The target was a DUF523 domain-containing protein.

Target sequence: MKKILVSSCLLGAPVRYDGKGQELAHPQITTWQLQGRIMPLCPEVAGGLPIPRAPAEIRHGKVITNDDEDVTAAFRLGAKKALQLCMSHNIRFALLKESSPSCGRNTIYDGSHQGIKVAGMGLTAALLEQNGIKVFSEIQMPALLKALAAC

Starting binder sequence: QDYFEREYEEYMRKMLRLVLRDIEKKNGKPILDRSAYSRREVLRLMREFFRENDVDDETADLFTRLFREEYQ

Modelled complex:
Amino acid sequence: MKKILVSSCLLGAPVRYDGKGQELAHPQITTWQLQGRIMPLCPEVAGGLPIPRAPAEIRHGKVITNDDEDVTAAFRLGAKKALQLCMSHNIRFALLKESSPSCGRNTIYDGSHQGIKVAGMGLTAALLEQNGIKVFSEIQMPALLKALAAC
Amino acid sequence: QDYFEREYEEYMRKMLRLVLRDIEKKNGKPILDRSAYSRREVLRLMREFFRENDVDDETADLFTRLFREEYQ
Repeated sequence: MKKILVSSCLLGAPVRYDGKGQELAHPQITTWQLQGRIMPLCPEVAGGLPIPRAPAEIRHGKVITNDDEDVTAAFRLGAKKALQLCMSHNIRFALLKESSPSCGRNTIYDGSHQGIKVAGMGLTAALLEQNGIKVFSEIQMPALLKALAAC
Repeated sequence: QDYFEREYEEYMRKMLRLVLRDIEKKNGKPILDRSAYSRREVLRLMREFFRENDVDDETADLFTRLFREEYQ
């Protein structure tokens, strides 16, 4: 049974910038957990960022915190580690947290730190997609399930 | 990747607890009570669980190893 990369915060892990999780209450997640199909990862933590940390948004191809620190290198390292994990475990599907500067699949914040969302992908989501890994967010569960069934 | 190995095992220990809780629910008894259930009997129930839930051999071996380490 092929494993699925899942953002750790969607599994309830307290890895978000504010130290909270965002557990996704979906029966399919429970099934995958019982089957051992989930490969959990927080790319921001994997890239060396602490918990808690300043919130960050993508601005002009960089990742900038709300106090103007450039954390792009950490985000890129986390994205690379996510890709390496997928390649080493033959993982072809990922379920990532929407609107994260690392994991957002369809939306990201616009870099103003004012809660404004725009179309775009986070650094990890983009790298995985560029390398043939299909990325879905928690708002796309039916599409993810359909894609998994077609394998 | 020692970071991912450590974090993955910690996650899988949490999943083992979910597995054991599901087994307890189906049996209606606390299977982790060593006075009531032997480790051999619990491992048998775990193998049945793995079969019923399509748990692959690699994952089943990991759950079994973690059970032996944690529930001695």

All structures and binding changes described here were computed by a predictive model, not measured.

## Variant 1: Tyr8Phe/Phe49Met

In the starting design, the first parent, Tyr8 of helix 1 hydrogen-bonded to target Lys3 and lay against target Met39 and Pro40. Phe49 of helix 2 contacted target Leu34. The Tyr8Phe/Phe49Met edits were predicted to compromise affinity severely. The variant could not be placed reliably on the target. Loss of the tyrosine hydroxyl or of the rigid ring beside Leu34 could have been responsible.

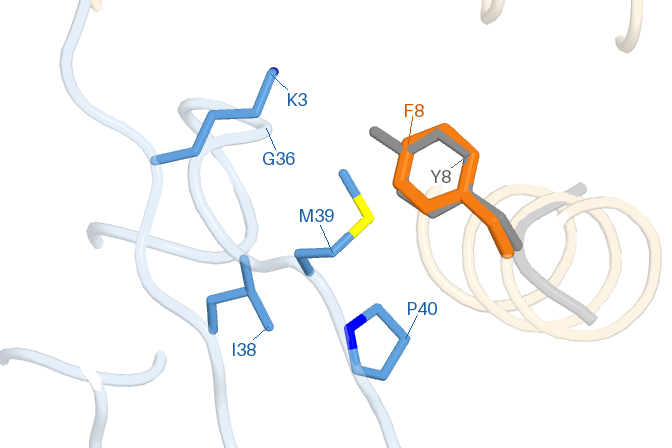
Tyr8Phe near target Lys3, Met39 and Pro40, with the old side chain in gray, the new one in orange and target residues in blue. Dashes in these pictures mark polar contacts in a single prediction; the text follows the consensus of the predictions, so the two can differ.

## Variant 2: Met15Arg

Binder Met15, in helix 1, rested against target Gln33. The predicted effect of Met15Arg on binding was strongly negative. No dependable binding mode emerged, possibly because a long, charged side chain was hard to accommodate so close to Gln33.

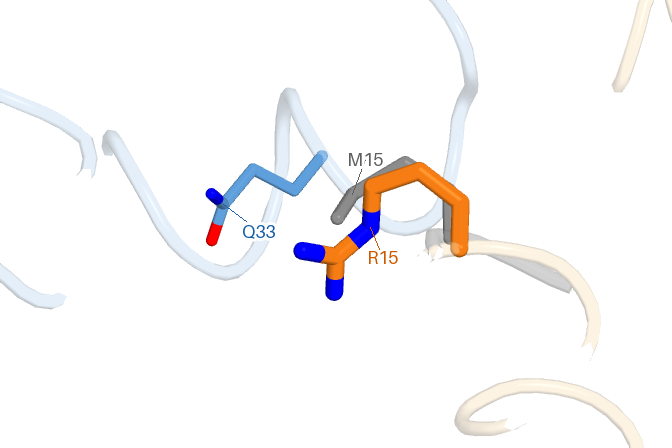
Met15Arg beside target Gln33.

## Variant 3: Thr59Ser

Binder Thr59, in helix 3, hydrogen-bonded to target Lys3 and touched the target loop at Gly36. The binder bearing Thr59Ser was expected to stick less well than the parent. Its placement was uncertain. Serine keeps the hydroxyl but lacks threonine's methyl group, which may have helped steady this particular interface.

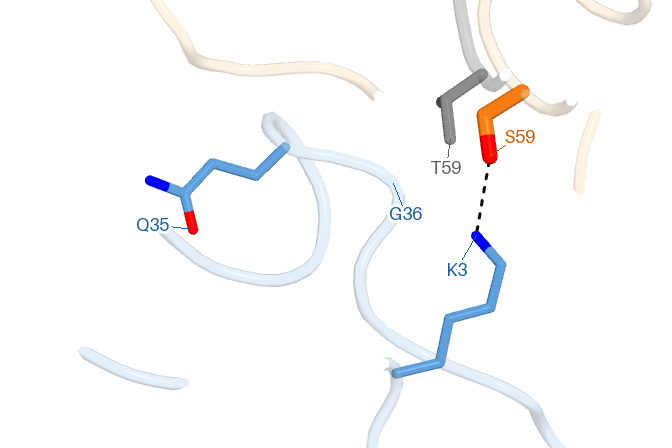
Thr59Ser near target Lys3, Gln35 and Gly36.

## Variant 4: Asn53Leu/Thr59Glu

Binder Asn53, in helix 2, hydrogen-bonded through its backbone to target Gln35, while Thr59 met target Lys3 and Gly36. Asn53Leu/Thr59Glu sharply reduced predicted affinity. The model settled on no convincing complex. Glutamate could in principle pair with Lys3 but may have been too long beside Gly36, and leucine may have disturbed the end of helix 2.

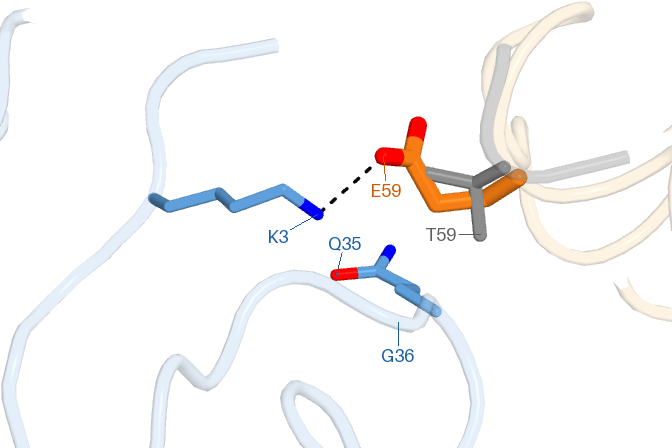
Thr59Glu near target Lys3, Gln35 and Gly36.

## Variant 5: Tyr11Phe/Asp56Gln

Binder Tyr11, in helix 1, lay against target Leu11, Ile38 and Pro40, and the loop residue Asp56 only grazed target Met1. The computed effect of Tyr11Phe/Asp56Gln was strongly negative. The binding geometry was left unresolved. Position 11 may have needed a polar group, although losing the aspartate could also have unsettled the binder's loop.

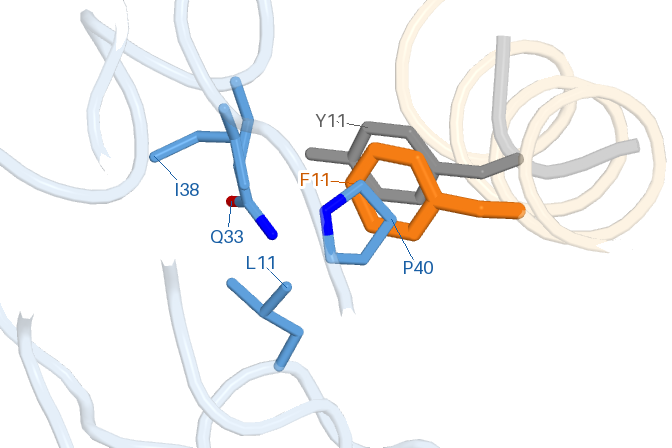
Tyr11Phe among target Leu11, Gln33, Ile38 and Pro40.

## Variant 6: Asp22Glu

Binder Asp22, in helix 1, had no persistent contact with the target. The binder bearing Asp22Glu was predicted to hold the target better than the parent. Glu22 reached target Leu34, and binder Phe63 gained contact with target Gly36. The extra methylene probably helped cover the exposed leucine while leaving the charge in solvent. This variant became the parent.

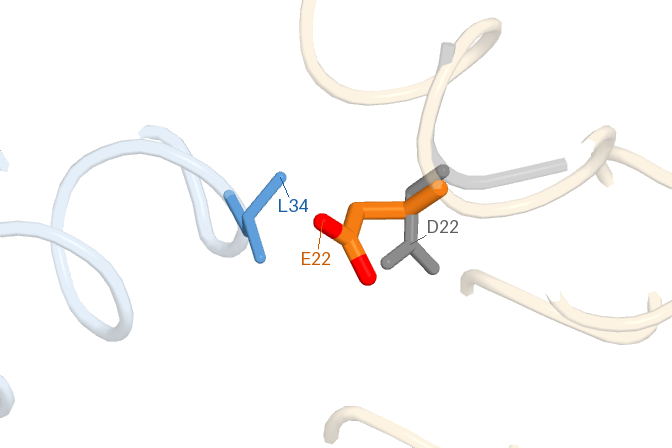
Asp22Glu beside target Leu34.

## Variant 7: Phe49Tyr/Phe63Tyr

Binder Phe49 contacted target Leu34, and Phe63, in helix 3, contacted target Gly36. Phe49Tyr/Phe63Tyr markedly weakened predicted affinity. Tyr49 only brushed Leu34, and Tyr63 only brushed target Gln33. Binder Leu18, Val19 and Asn53 also lost their contacts with target Gln33, Leu34 and Gln35, respectively. One or both hydroxyls probably fitted poorly in this largely nonpolar patch, so the parent was retained.

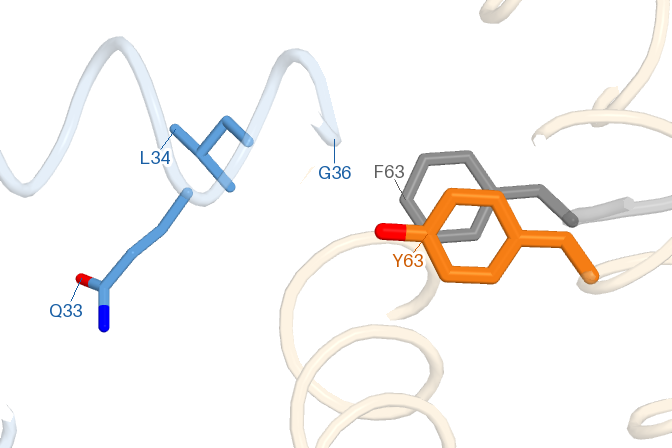
Phe63Tyr near target Gln33, Leu34 and Gly36.

## Variant 8: Phe4Ala/Met15Ser

In helix 1 of the binder, Phe4 lay against target Leu41, Lys81 and Leu85, and Met15 against target Gln33. The predicted effect of Phe4Ala/Met15Ser was strongly positive. Ala4 kept only Leu85, while Ser15 stayed against Gln33 and hydrogen-bonded to it. Binder Glu7 gained a hydrogen bond to target Ser8 and contact with Pro40, and binder Tyr11 reached Gln33. Smaller side chains may have let the helix seat more closely, although neither edit could be credited alone. Both were carried forward.

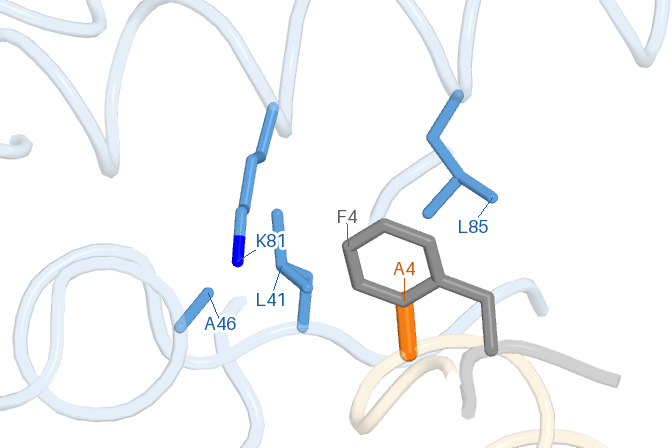
Phe4Ala near target Leu41, Ala46, Lys81 and Leu85.

## Variant 9: Tyr11Asn

Binder Tyr11 now touched target Leu11, Gln33, Ile38 and Pro40. The binder bearing Tyr11Asn was expected to stick about as well as the parent. Asn11 kept Pro40 and hydrogen-bonded to Gln33 and the backbone of Ile38. Binder Lys14 bonded to the backbone of target Leu11, and Tyr8 replaced Thr59 as the partner of target Lys3. Polar contacts apparently offset the lost ring, and the parent was kept.

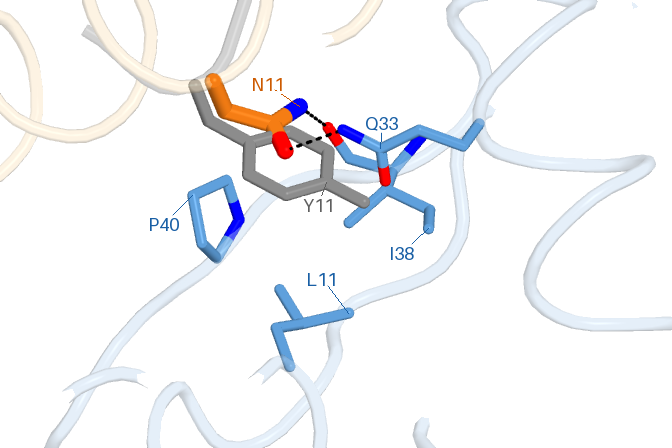
Tyr11Asn among target Leu11, Gln33, Ile38 and Pro40.

## Variant 10: Ala36Leu

Binder Ala36 sat in a loop with no lasting target contact. Ala36Leu left predicted affinity essentially unchanged. Leu36 also stayed clear of the target, so the added bulk presumably had nothing to engage. The edit was not adopted.

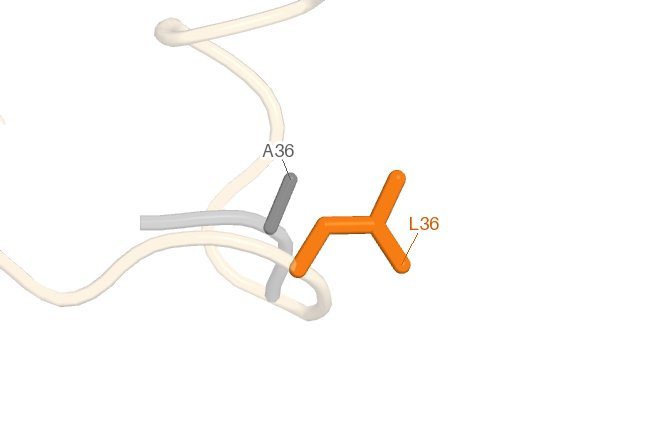
Ala36Leu, with no target residue close enough to be drawn.

## Variant 11: Leu18Asn

Binder Leu18, in helix 1, contacted target Gln33 and Leu34. The computed effect of Leu18Asn was neutral. Asn18 and binder Tyr11 formed hydrogen bonds to Gln33, while Ser15 lost its own and Phe49 lost contact with Leu34. Gln33 seemed to accept alternative polar partners, which may have balanced the reduced cover of Leu34. The parent was unchanged.

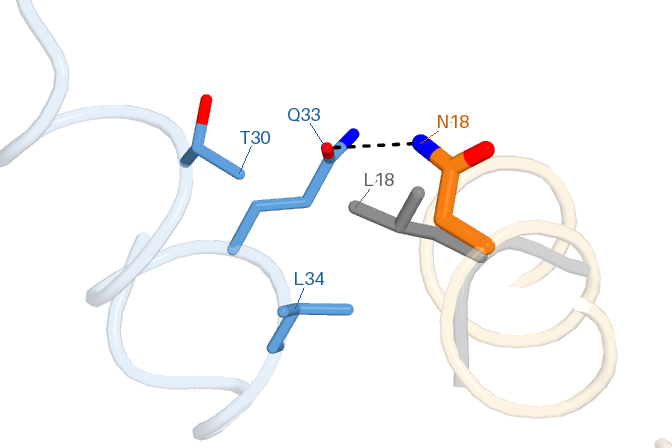
Leu18Asn near target Thr30, Gln33 and Leu34.

## Variant 12: Tyr3Met/Glu22Leu

Binder Tyr3, at the start of helix 1, lay against target Val45 and Ala46, and Glu22 against target Leu34. The binder bearing Tyr3Met/Glu22Leu was predicted to stick less well than the parent. Met3 kept only Ala46, and Leu22 still touched Leu34. Binder Val55 lost target Gln35, and Thr59 lost target Lys3 and Gly36. These distant losses suggested a shift of the binder, which could not be assigned to either edit.

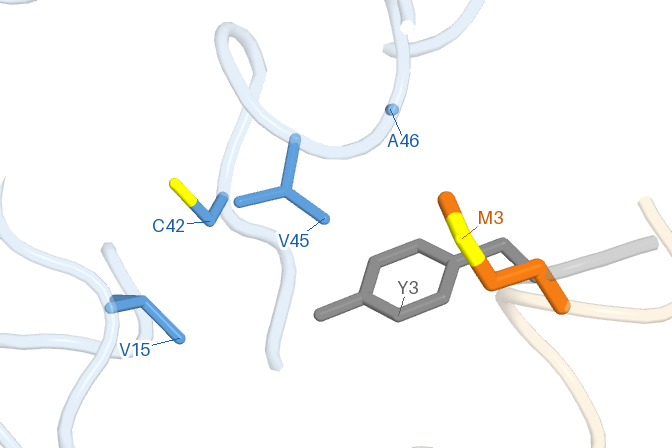
Tyr3Met near target Val15, Cys42, Val45 and Ala46.

## Variant 13: Ser15Leu/Leu18Phe

Binder Ser15 hydrogen-bonded to target Gln33, and Leu18 touched both Gln33 and Leu34. Ser15Leu/Leu18Phe was predicted to compromise affinity severely. No reliable arrangement of the complex was found. Enlarging side chains on adjacent helical turns probably crowded Gln33, besides removing a polar partner.

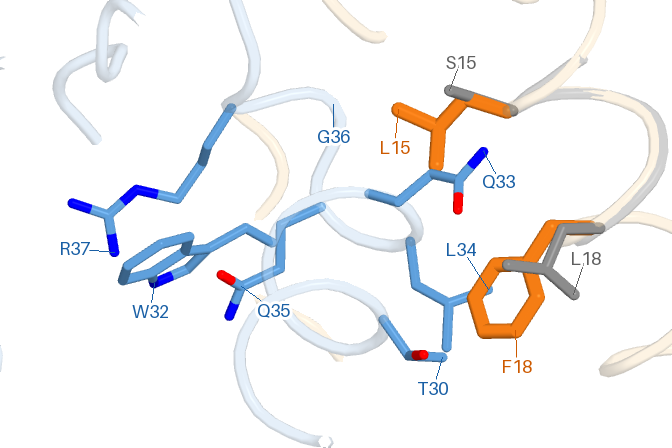
Ser15Leu/Leu18Phe laid onto the parent's pose, near target Gln33, Leu34 and their neighbors.

## Variant 14: Tyr11His

The parent's Tyr11 contacted target Leu11, Gln33, Ile38 and Pro40. The predicted effect of Tyr11His was neutral. His11 preserved all these contacts, while binder Tyr3 gained target Leu41 and Ser15 lost its hydrogen bond to Gln33. Like tyrosine, histidine combines a flat ring with polarity, which may explain why it was tolerated. Tyr11 was retained.

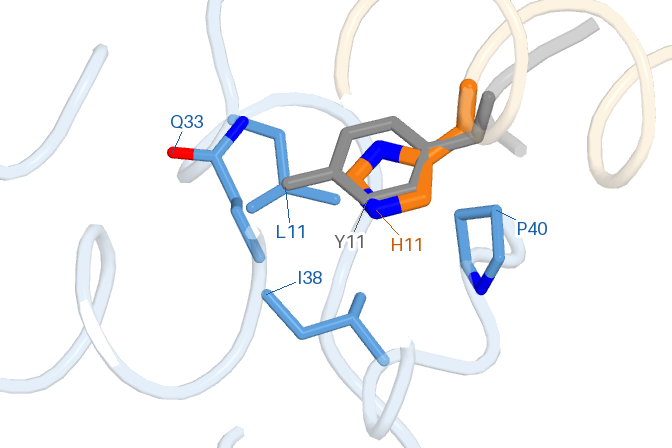
Tyr11His among target Leu11, Gln33, Ile38 and Pro40.

## Variant 15: Thr59Ser/Leu62Glu

In helix 3 of the binder, Thr59 hydrogen-bonded to target Lys3 and touched Gly36, whereas Leu62 made no regular target contact. The binder bearing Thr59Ser/Leu62Glu was expected to stick better than the parent. Ser59 stayed against Gly36 and hydrogen-bonded to its backbone, while binder Tyr8 bonded to Lys3. Glu62 remained off the interface. Because Thr59Ser alone had been unfavorable in the starting design, the gain probably depended on Leu62Glu or on the edits adopted since. This variant became the parent.

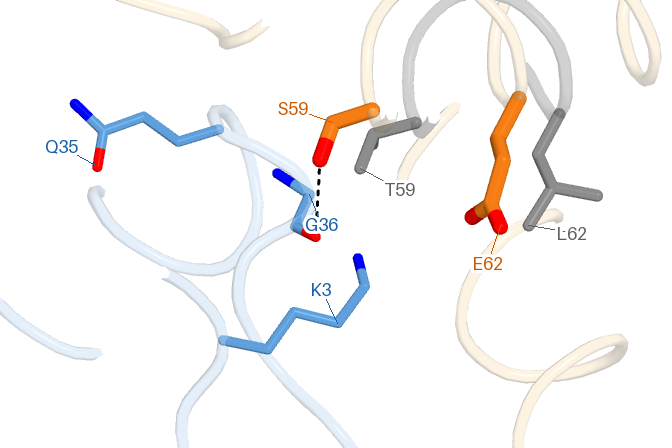
Thr59Ser/Leu62Glu, shown with target Lys3, Gln35 and Gly36.

## Variant 16: Glu24Ser/Arg40Glu

Neither binder Glu24, in helix 1, nor Arg40, in helix 2, consistently touched the target. Glu24Ser/Arg40Glu had little effect on predicted affinity. The new residues likewise stayed off the interface, where changes in charge apparently mattered little. The edits were not carried forward.

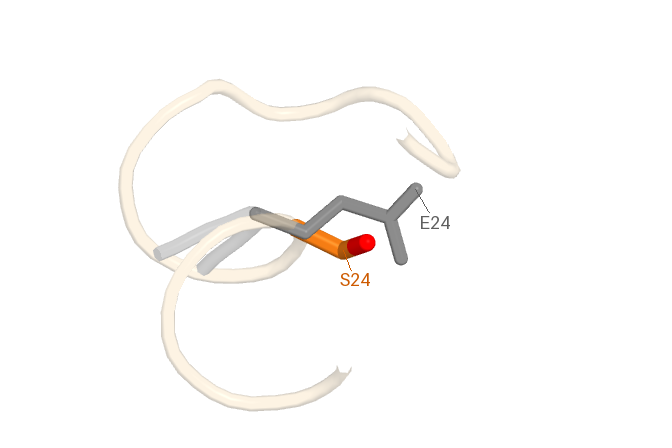
Glu24Ser, with no target residue near enough to be drawn.

## Final design and target preferences

The best design was variant 15, which carried Phe4Ala/Met15Ser/Asp22Glu/Thr59Ser/Leu62Glu. It had a confidently modelled interface and was predicted to bind far better than the starting design.

Final binder sequence: QDYAEREYEEYMRKSLRLVLREIEKKNGKPILDRSAYSRREVLRLMREFFRENDVDDESADEFTRLFREEYQ

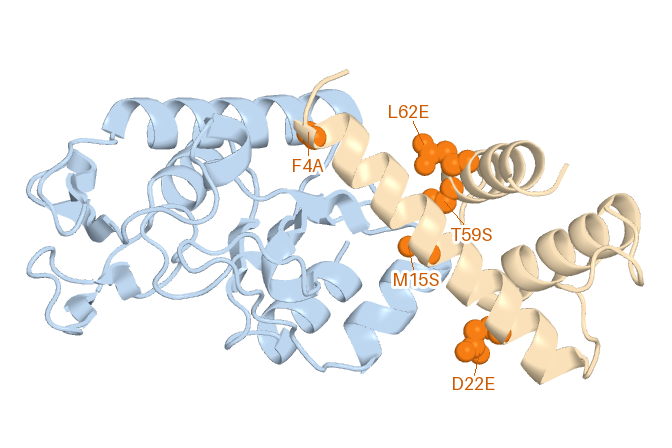
The final complex, with the target in pale blue, the binder in pale orange and side chains that differ from the start as orange spheres.

The predictions favored a binder that enclosed the target's Gln33–Gly36 segment and extended along its Ile38–Pro40 strand. Target Leu34 was covered by binder Leu18, Val19, Phe49 and Phe63, with glutamate preferred over aspartate at position 22. Target Gln33 suited polar partners: a small serine at binder position 15 and a side chain able to hydrogen-bond at position 11, where tyrosine, histidine and asparagine performed similarly. Position 18 accepted leucine or asparagine.

Along the rest of helix 1, the favored design placed Tyr8 against target Lys3, Met39 and Pro40, Glu7 against target Ser8, and Tyr3 against target Val45 and Ala46, with only an alanine at position 4. Binder Asn53 and Val55 held target Gln35. Position 59 suited a small hydroxyl-bearing residue beside target Gly36, with the choice of serine or threonine depending on context.

The predictions argued against arginine at binder position 15. On the weaker evidence of paired edits, they also disfavored bulky hydrophobic residues at 15 and 18 together, added hydroxyls at 49 and 63, phenylalanine at 8 or 11, and glutamate at 59. The edits tested at positions 24, 36 and 40, away from the target, offered no predicted gain.